# Tuning a nanobody against LAMTOR5

The starting design is a nanobody that lays its CDR3 loop along a strand of its target, late endosomal/lysosomal adaptor and MAPK and MTOR activator 5 (LAMTOR5) from Caenorhabditis. All structures and outcomes here are computed, not measured.

Target: MESKLEQNVTAMMSSTGASGITVADSEGVRLHSAGKITDMANVGSLMIADAKNMFPKGTRNKKNSYPIVTLHSSDGSKTTVANKHGETVSIHFQK

Starting nanobody: QVQLVESGGGSVQAGGSLRLSCAASGVVSSIDIMGWFRQAPGKQREFVAAIDVGDGSTYYADSVKGRFTITRDNAKNTMYLQMDSLKPEDTAVYYCNAVLQPSYNSIDIYWGQGTQVTVSS

This is the structural model for those sequences.
């Protein structure tokens, strides 16, 4: 039946009211997705990886931690992207 | 909230020039970086150029260095991308963004709706 990952994503969508969730490994390969799939998850992963290019004078983040990145689209939707244990989790909310 | 509106896109022959504008409104005093990204059909969005709002430092992707120039008018909260020597490979939707860091571990990125640039050979 559903894997543990699939069960966890389904529960997360129910508890957060998210429109879609994507989980990817450290190489960007999608491990699972549920709900609406958006290109913004890929953009979010790029932004986390290139945080120093976005903040050339260094970031104020703690050592060895990745920032939580929230992408605000012009249509009012948003996508929150975080890296945890080498996996990228993207949570999309439609307006 | 920050709203961004791009303008200046259009069609041009290879070798031509275009100037894009990105007007920022809303809570603009906290913007740290403004930049341009582009996305061609079937490809991922890629970095083009960025400008540090505080000290004016500029950054460019290798593919556009020497051809594109990013500038900003602080008084108007408007960023510009001068694109010279355009190539068909520059064809894409161009998005501006604004980057804010509201806390030490959070980044907010606001995106405009995009403006189409088409370069014919």
């Amino acid at each position: 039946m559903e894997s543990k990952l699939e069960q966890n994503v389904t529960a997360m969508m129910s508890s957060t009211g998210a429109s879609g969730i994507t989980v990817a490994d450290s190489e960007g390969v999608r491990l699972h997705s549920a709900g609406k799939i958006t290109d913004m998850a890929n953009v979010g992963s790029l932004m986390i990886a290139d945080a120093k290019n976005m903040f050339p004078k260094g970031t104020r983040n703690k050592k060895n931690s990745y920032p939580i990145v929230t992408l605000h689209s012009s249509d009012g939707s948003k996508t929150t992207v975080a890296n945890k244990h080498g996996e990228t989790v993207s949570i999309h909310f439609q307006k | 909230q920050v709203q961004l509106v791009e303008s200046g896109g259009g069609s041009v022959q290879a070798g031509g020039s275009l100037r894009l504008s990105c007007a920022a409104s809303g809570v603009v005093s906290s913007i740290d970086i403004m930049g341009w990204f582009r996305q061609a059909p079937g490809k991922q969005r890629e970095f083009v150029a960025a400008i540090d709002v505080g000290d004016g430092s500029t950054y460019y992707a290798d593919s556009v260095k020497g051809r594109f120039t990013i500038t900003r008018d602080n008084a108007k909260n408007t960023m510009y991308l001068q694109m010279d020597s355009l190539k068909p490979e520059d064809t894409a939707v161009y998005y501006c963004n604004a980057v804010l860091q509201p806390s030490y571990n959070s980044i907010d990125i606001y995106w405009g709706q995009g403006t189409q640039v088409t370069v014919s050979s």

Numbering runs sequentially along each chain, without an antibody scheme. The binder's Asn105, Ile107, Ile109 and Trp111 form backbone hydrogen bonds along target Ile68, Thr70 and His72. Nearby, binder Ile33, Val99 and Ile107 gather around target Phe55, while binder Phe37, Ile109 and Trp111 cover target Met47. This design is the first lead, and every substitution is made in the binder.

1. Tyr110 to Thr replaces a CDR3 ring resting on target His72. The variant is predicted to bind far worse than the current lead. No reliable pose emerges, perhaps because threonine cannot supply the ring's broad contact.

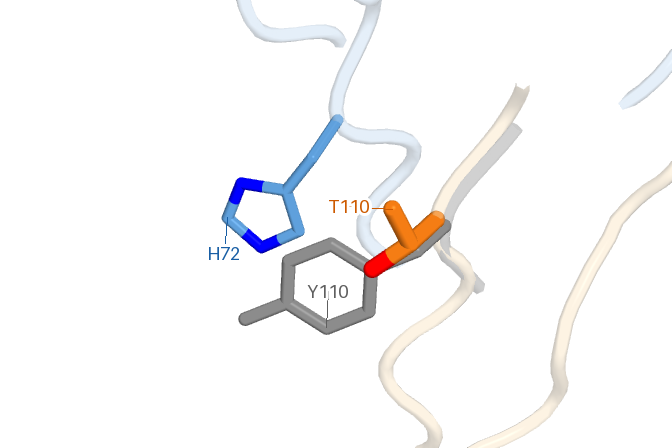
Tyr110 to Thr beside target His72, with the old side chain gray, the new one orange and the target blue. Dashes in these pictures mark polar contacts in a single prediction; the text goes by what most predictions agree on, which may be fewer bonds.

2. Asn105 to Arg, Asp108 to Ser, Ile109 to Arg and Tyr110 to Trp alter the stretch along target Ile68 to His72. The model says the interface weakens sharply, and it cannot place the binder confidently. Burying arginine near target Met47 is one possible cause.

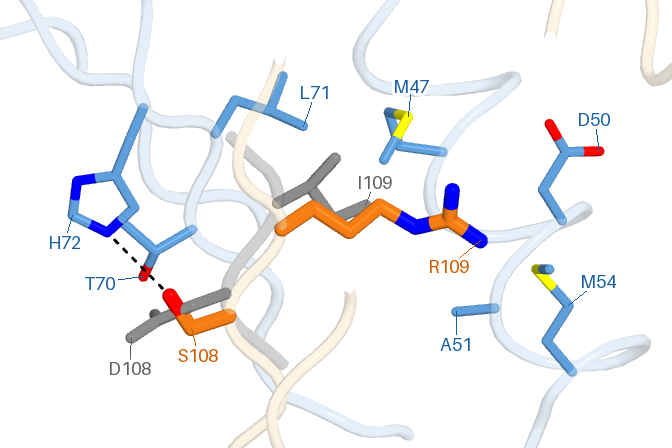
Ile109 to Arg and Asp108 to Ser near target Met47, Met54 and His72.

3. Tyr104 to Gly removes a CDR3 side chain that grazes target Arg60, Asn61 and Lys62. Predicted affinity holds, and the lead is unchanged. Glycine still brushes the first two, and binder Phe47 and Asp108 gain contacts. The ring seems dispensable.

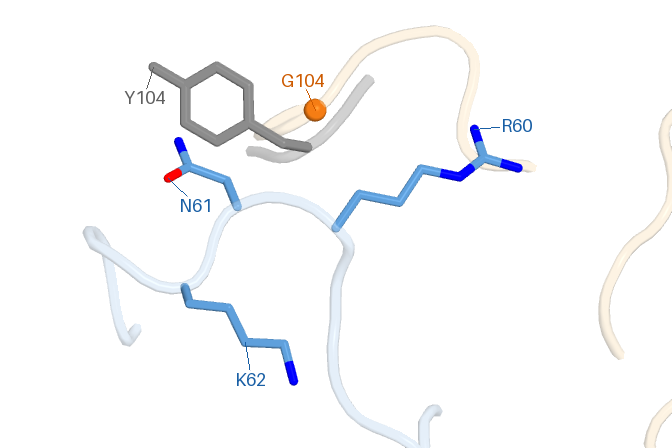
Tyr104 to Gly beside target Arg60, Asn61 and Lys62.

4. Tyr104 to Leu changes the same lightly engaged residue. With it, the complex is expected to be about as stable as before, so the lead stays. Leucine skims target Lys62, while binder Asp55 and Tyr59 lose their contacts, suggesting that those contribute little.

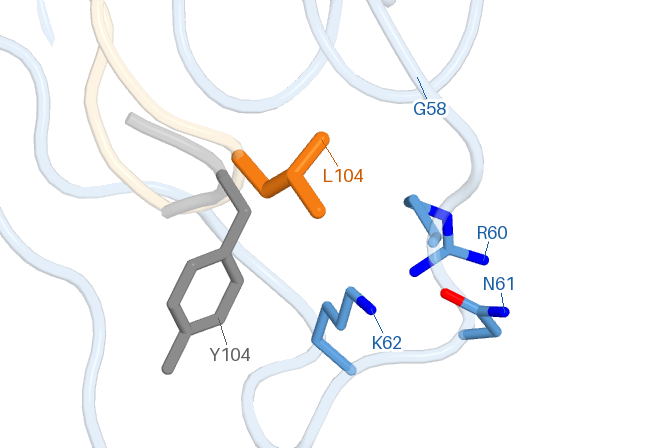
Tyr104 to Leu near target Arg60, Asn61 and Lys62.

5. Asp52 to Phe enlarges a CDR2 residue that only just reaches target Lys57. Afterward, computed affinity is much lower. The pose is uncertain, and so faint an original contact does not explain the loss.

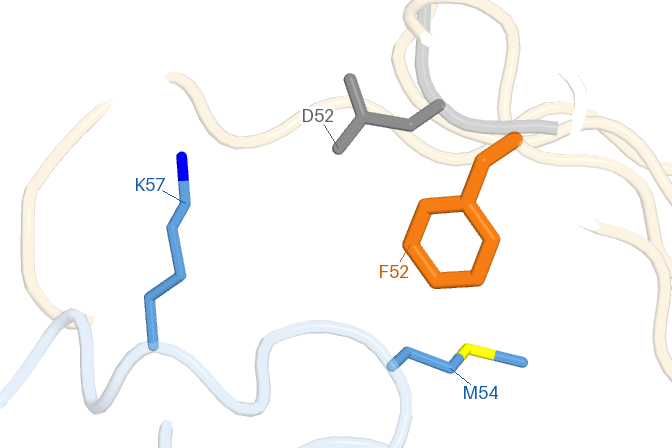
Asp52 to Phe near target Met54 and Lys57.

6. Ile33 to Trp in CDR1 and Gln101 to Leu in CDR3 replace residues touching target Phe55 and Arg60, respectively. Make both, and predicted binding goes down steeply. No dependable pose remains. Tryptophan may crowd the site, or leucine may suit the charged neighbor poorly.

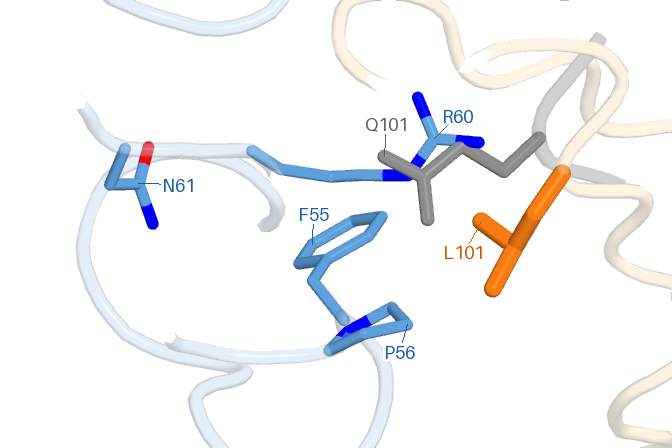
Gln101 to Leu near target Phe55, Pro56 and Arg60.

7. Asp32 to Arg changes a CDR1 residue grazing target Arg60, and Tyr59 to Arg a CDR2 residue against target Pro56. This candidate outperforms the current lead in predicted binding and replaces it. Arg32 has no steady partner, Arg59 brushes target Asp50, and binder Asp108 gains a hydrogen bond to target His72. Binder Asp55 and Val99 lose contacts, however, so the reason is unclear.

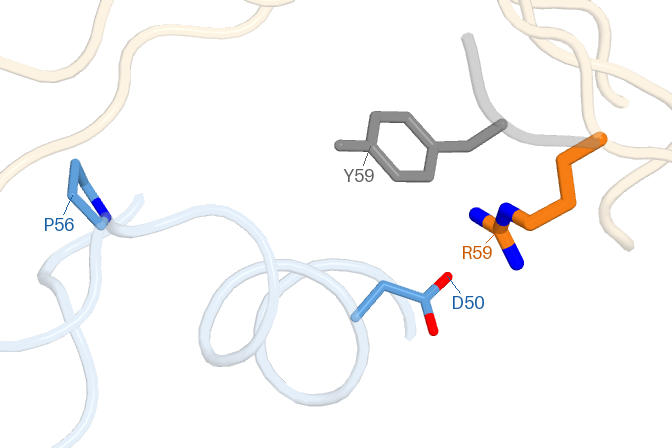
Tyr59 to Arg near target Asp50 and Pro56.

8. Pro102 to Phe, Ser106 to Arg, Ile109 to Asn and Tyr110 to Asn change residues touching target Phe55, Ile68, Met47 and His72, respectively. The model reports a much weaker interface, with no settled pose. Losing nonpolar packing at 109 and 110 is a plausible contributor.

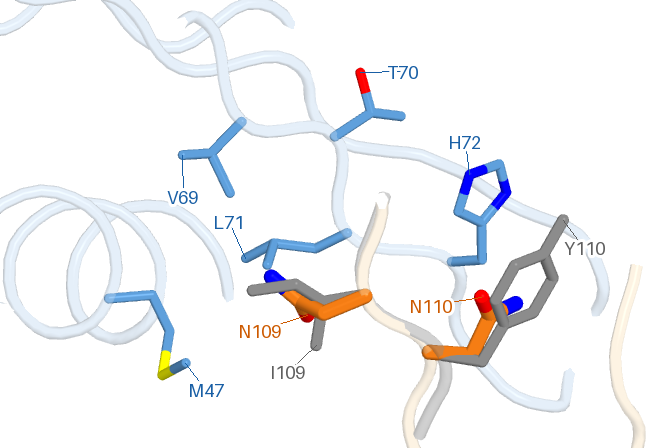
Ile109 to Asn and Tyr110 to Asn, laid onto the earlier pose, near target Met47 and His72.

9. Pro102 to Ile and Tyr110 to Asn revisit the contacts with target Phe55 and His72. As a result, predicted affinity decreases greatly. The binder cannot be placed reliably, which fits a need for Tyr110, though either substitution could be responsible.

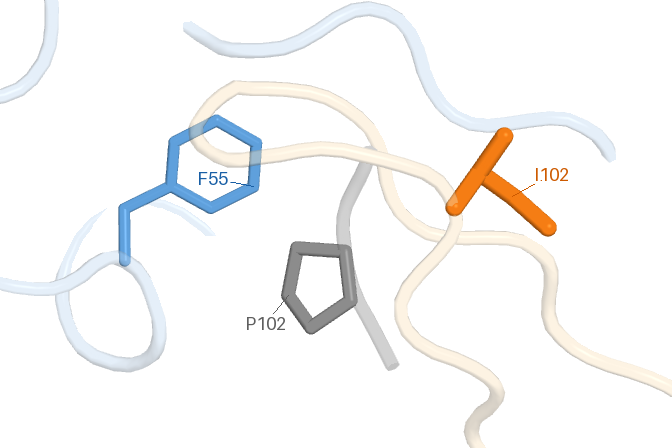
Pro102 to Ile, laid onto the earlier pose, beside target Phe55.

10. Ile33 to Val trims a residue now touching target Met54, while Ile107 to Pro changes one against target Ala51, Phe55 and Pro67. The modelled complex is probably less stable. Both new residues touch target Phe55, but binder positions 105 and 107 lose their backbone bonds to target Ile68, plausibly because proline has no amide hydrogen to donate.

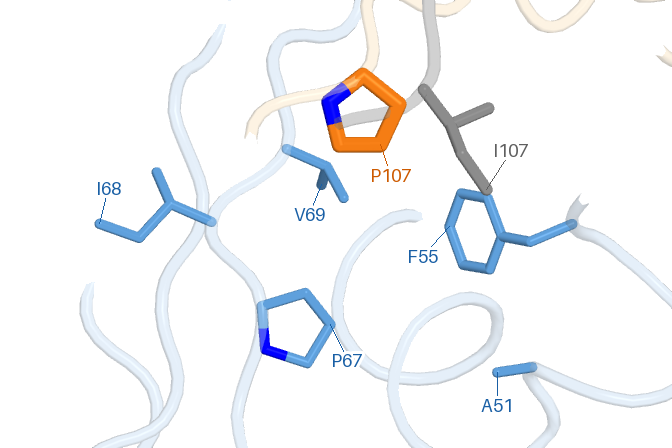
Ile107 to Pro near target Phe55, Ile68 and Val69.

11. Asn105 to Leu, Ile107 to Phe, Asp108 to Asn and Tyr110 to Asn rework the segment facing target Ile68, Phe55 and His72. Afterward, predicted affinity is far lower. With no trustworthy pose, the cause is hard to assign, though Tyr110 is again missing.

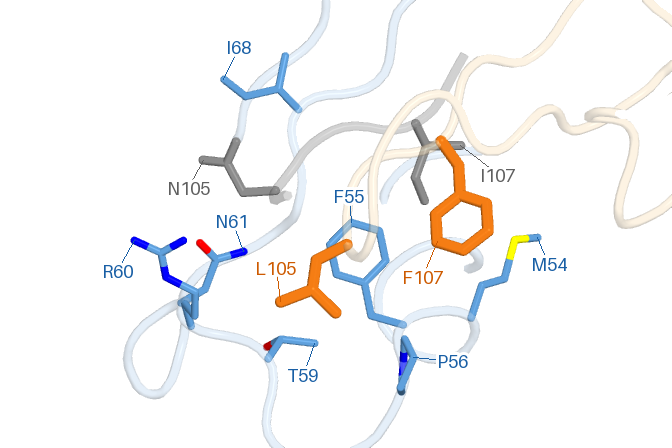
Ile107 to Phe and Asn105 to Leu, laid onto the earlier pose, near target Phe55, Arg60 and Ile68.

12. Ile107 to Met and Ile109 to Glu replace the strand residues against target Phe55 and Met47. Make these, and computed binding drops a long way. The pairing slips: Met107 takes over the bonds to target Thr70 and His72, and Glu109 moves along to target His72, Ser73 and Ser74. The shift may keep glutamate's charge out of the greasy patch.

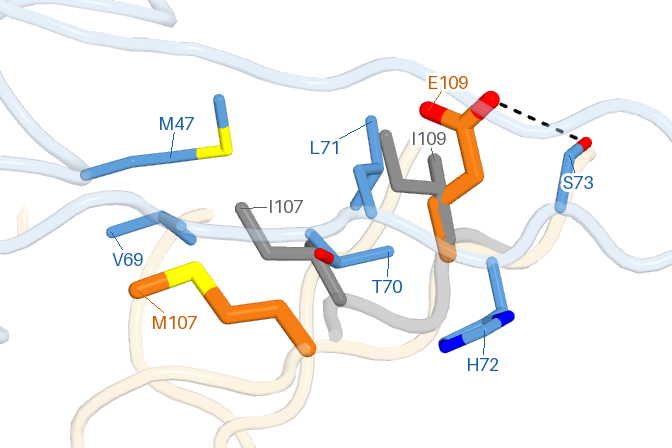
Ile107 to Met and Ile109 to Glu near target Met47, Val69 and Ser73, with the old binder laid onto the new pose.

13. Ile107 to Trp and Ile109 to Tyr put aromatics at those same sites. In predicted binding, the variant falls far short of the current lead. Both keep their backbone bonds and most neighbors, while binder Asp108 loses its hydrogen bond to target His72. The rings may be too bulky, although the contacts hardly explain so large a drop.

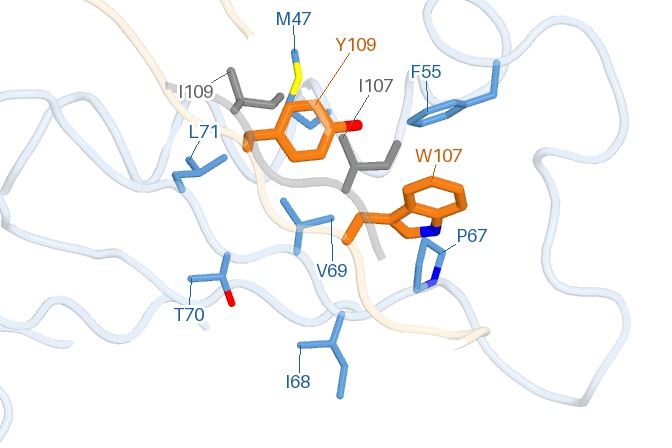
Ile107 to Trp and Ile109 to Tyr near target Met47, Phe55 and Val69.

14. Tyr104 to Arg changes a residue now hydrogen-bonded to target Arg60. With it come Ile107 to Val, at target Phe55, and Asp108 to Glu and Tyr110 to Ile, both at target His72. The model says the interface weakens. Strand pairing survives and contacts appear elsewhere, but Arg104 sits close to target Arg60, so charge repulsion may contribute.

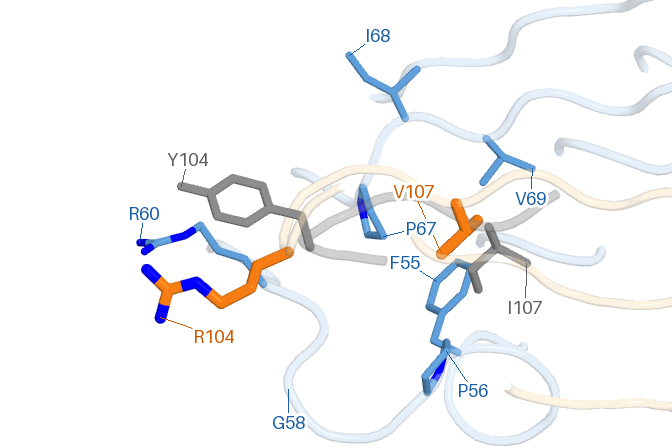
Ile107 to Val and Tyr104 to Arg near target Phe55, Arg60 and Val69.

15. Ile109 to Leu reshapes the contact with target Met47, Val69 and Leu71, and Tyr110 to Arg the one with target His72. Predicted affinity decreases sharply, leaving no convincing pose. Losing tyrosine may be enough, so leucine's own effect is unknown.

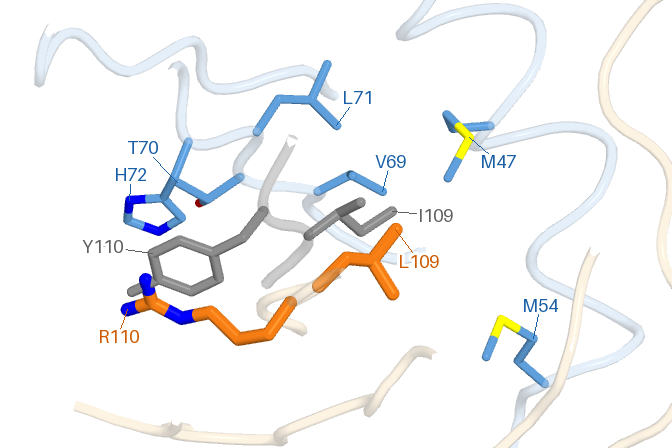
Ile109 to Leu and Tyr110 to Arg near target Met47, Leu71 and His72.

16. Tyr104 to Gly returns, this time removing packing and a hydrogen bond with target Arg60. The complex is expected to be more stable, and this becomes the current lead. Glycine makes no lasting contact, but binder Asp55 regains its salt bridge to target Lys57, and binder Ile107 and Trp111 reach target Val69 and Leu71. Flexibility may let the loop settle. The same substitution was neutral earlier, so its value appears to depend on the surrounding sequence.

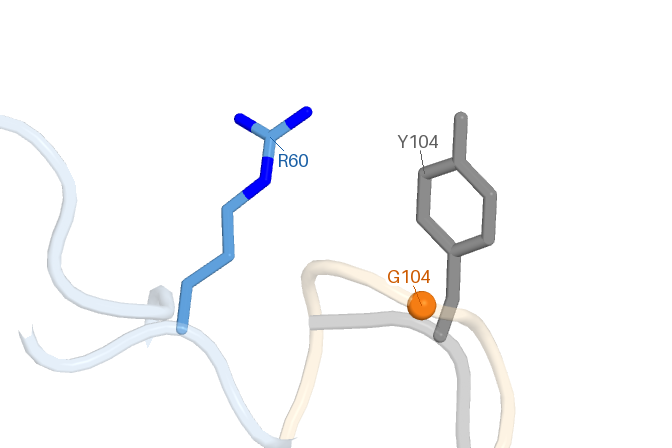
Tyr104 to Gly beside target Arg60.

17. Leu100 to Ile and Pro102 to Leu change residues now without steady contacts, while Ile107 to Asn and Ile109 to Val change those against target Phe55 and Met47. Afterward, predicted affinity is higher, and all four carry forward. Asn107 keeps the strand pairing and adds a hydrogen bond to the backbone of target Ile68. Val109 fits against target Met47, Val69 and Leu71, and binder Arg59 bonds to the backbone of target Phe55. The added bonds may help, but no substitution can be credited alone.

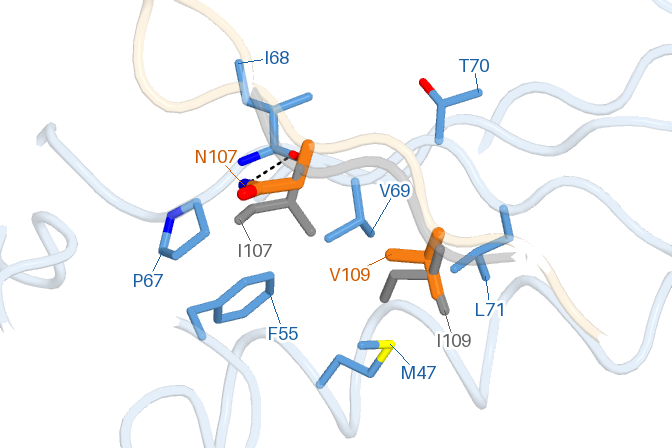
Ile107 to Asn and Ile109 to Val near target Met47, Phe55 and Ile68.

18. Asn105 to Trp replaces a side chain now hydrogen-bonded to the backbone of target Arg60, Ser65 and Tyr66. Make it, and predicted binding goes down. Tryptophan leans on target Lys62 and keeps the strand pairing, but those side-chain bonds vanish, as does binder Val109's contact with target Val69. A compact amide seems better suited to this loop.

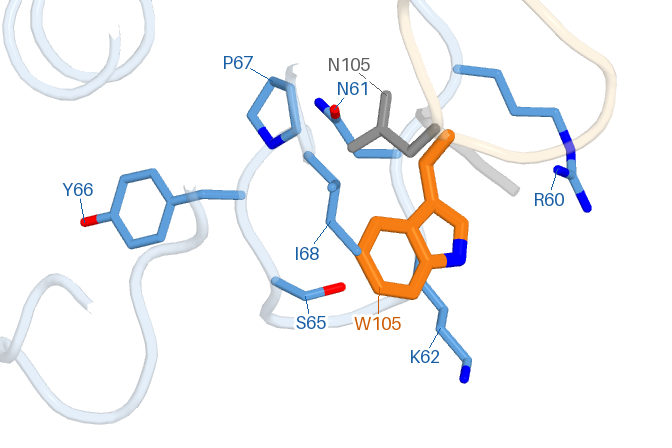
Asn105 to Trp near target Arg60, Lys62, Ser65 and Tyr66.

The best design is candidate 17, which has a confidently modelled interface and is predicted to bind far better than the start. It carries Asp32 to Arg, Tyr59 to Arg, Leu100 to Ile, Pro102 to Leu, Tyr104 to Gly, Ile107 to Asn and Ile109 to Val.

Final nanobody: QVQLVESGGGSVQAGGSLRLSCAASGVVSSIRIMGWFRQAPGKQREFVAAIDVGDGSTRYADSVKGRFTITRDNAKNTMYLQMDSLKPEDTAVYYCNAVIQLSGNSNDVYWGQGTQVTVSS

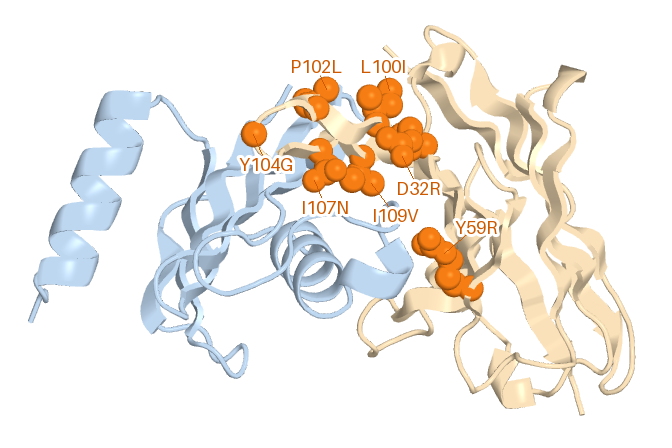
The final complex, with the target pale blue, the binder pale orange and side chains that differ from the start as orange spheres.

The predictions favor a binder whose positions 105, 107, 109 and 111 pair backbone to backbone with target Ile68, Thr70 and His72. They favor a small hydrogen-bonding amide at 105, a modest side chain such as asparagine or isoleucine at 107, and valine or isoleucine at 109 for the hydrophobic patch around target Met47. Binder Asp108 and especially Tyr110 are worth keeping against target His72, with Trp111 covering target Val43 and Leu71.

Around that core, the best design has glycine at 104, nonpolar residues at 33, 37, 47 and 99 against target Met54 and Phe55, and Arg59 bonding to the nearby target backbone. The predictions disfavor threonine at 110, phenylalanine at 52 and tryptophan at 105. On the less direct evidence of combined substitutions, they also argue against charge at 109, large rings at 33, 107 or 109, and probably proline within the paired strand.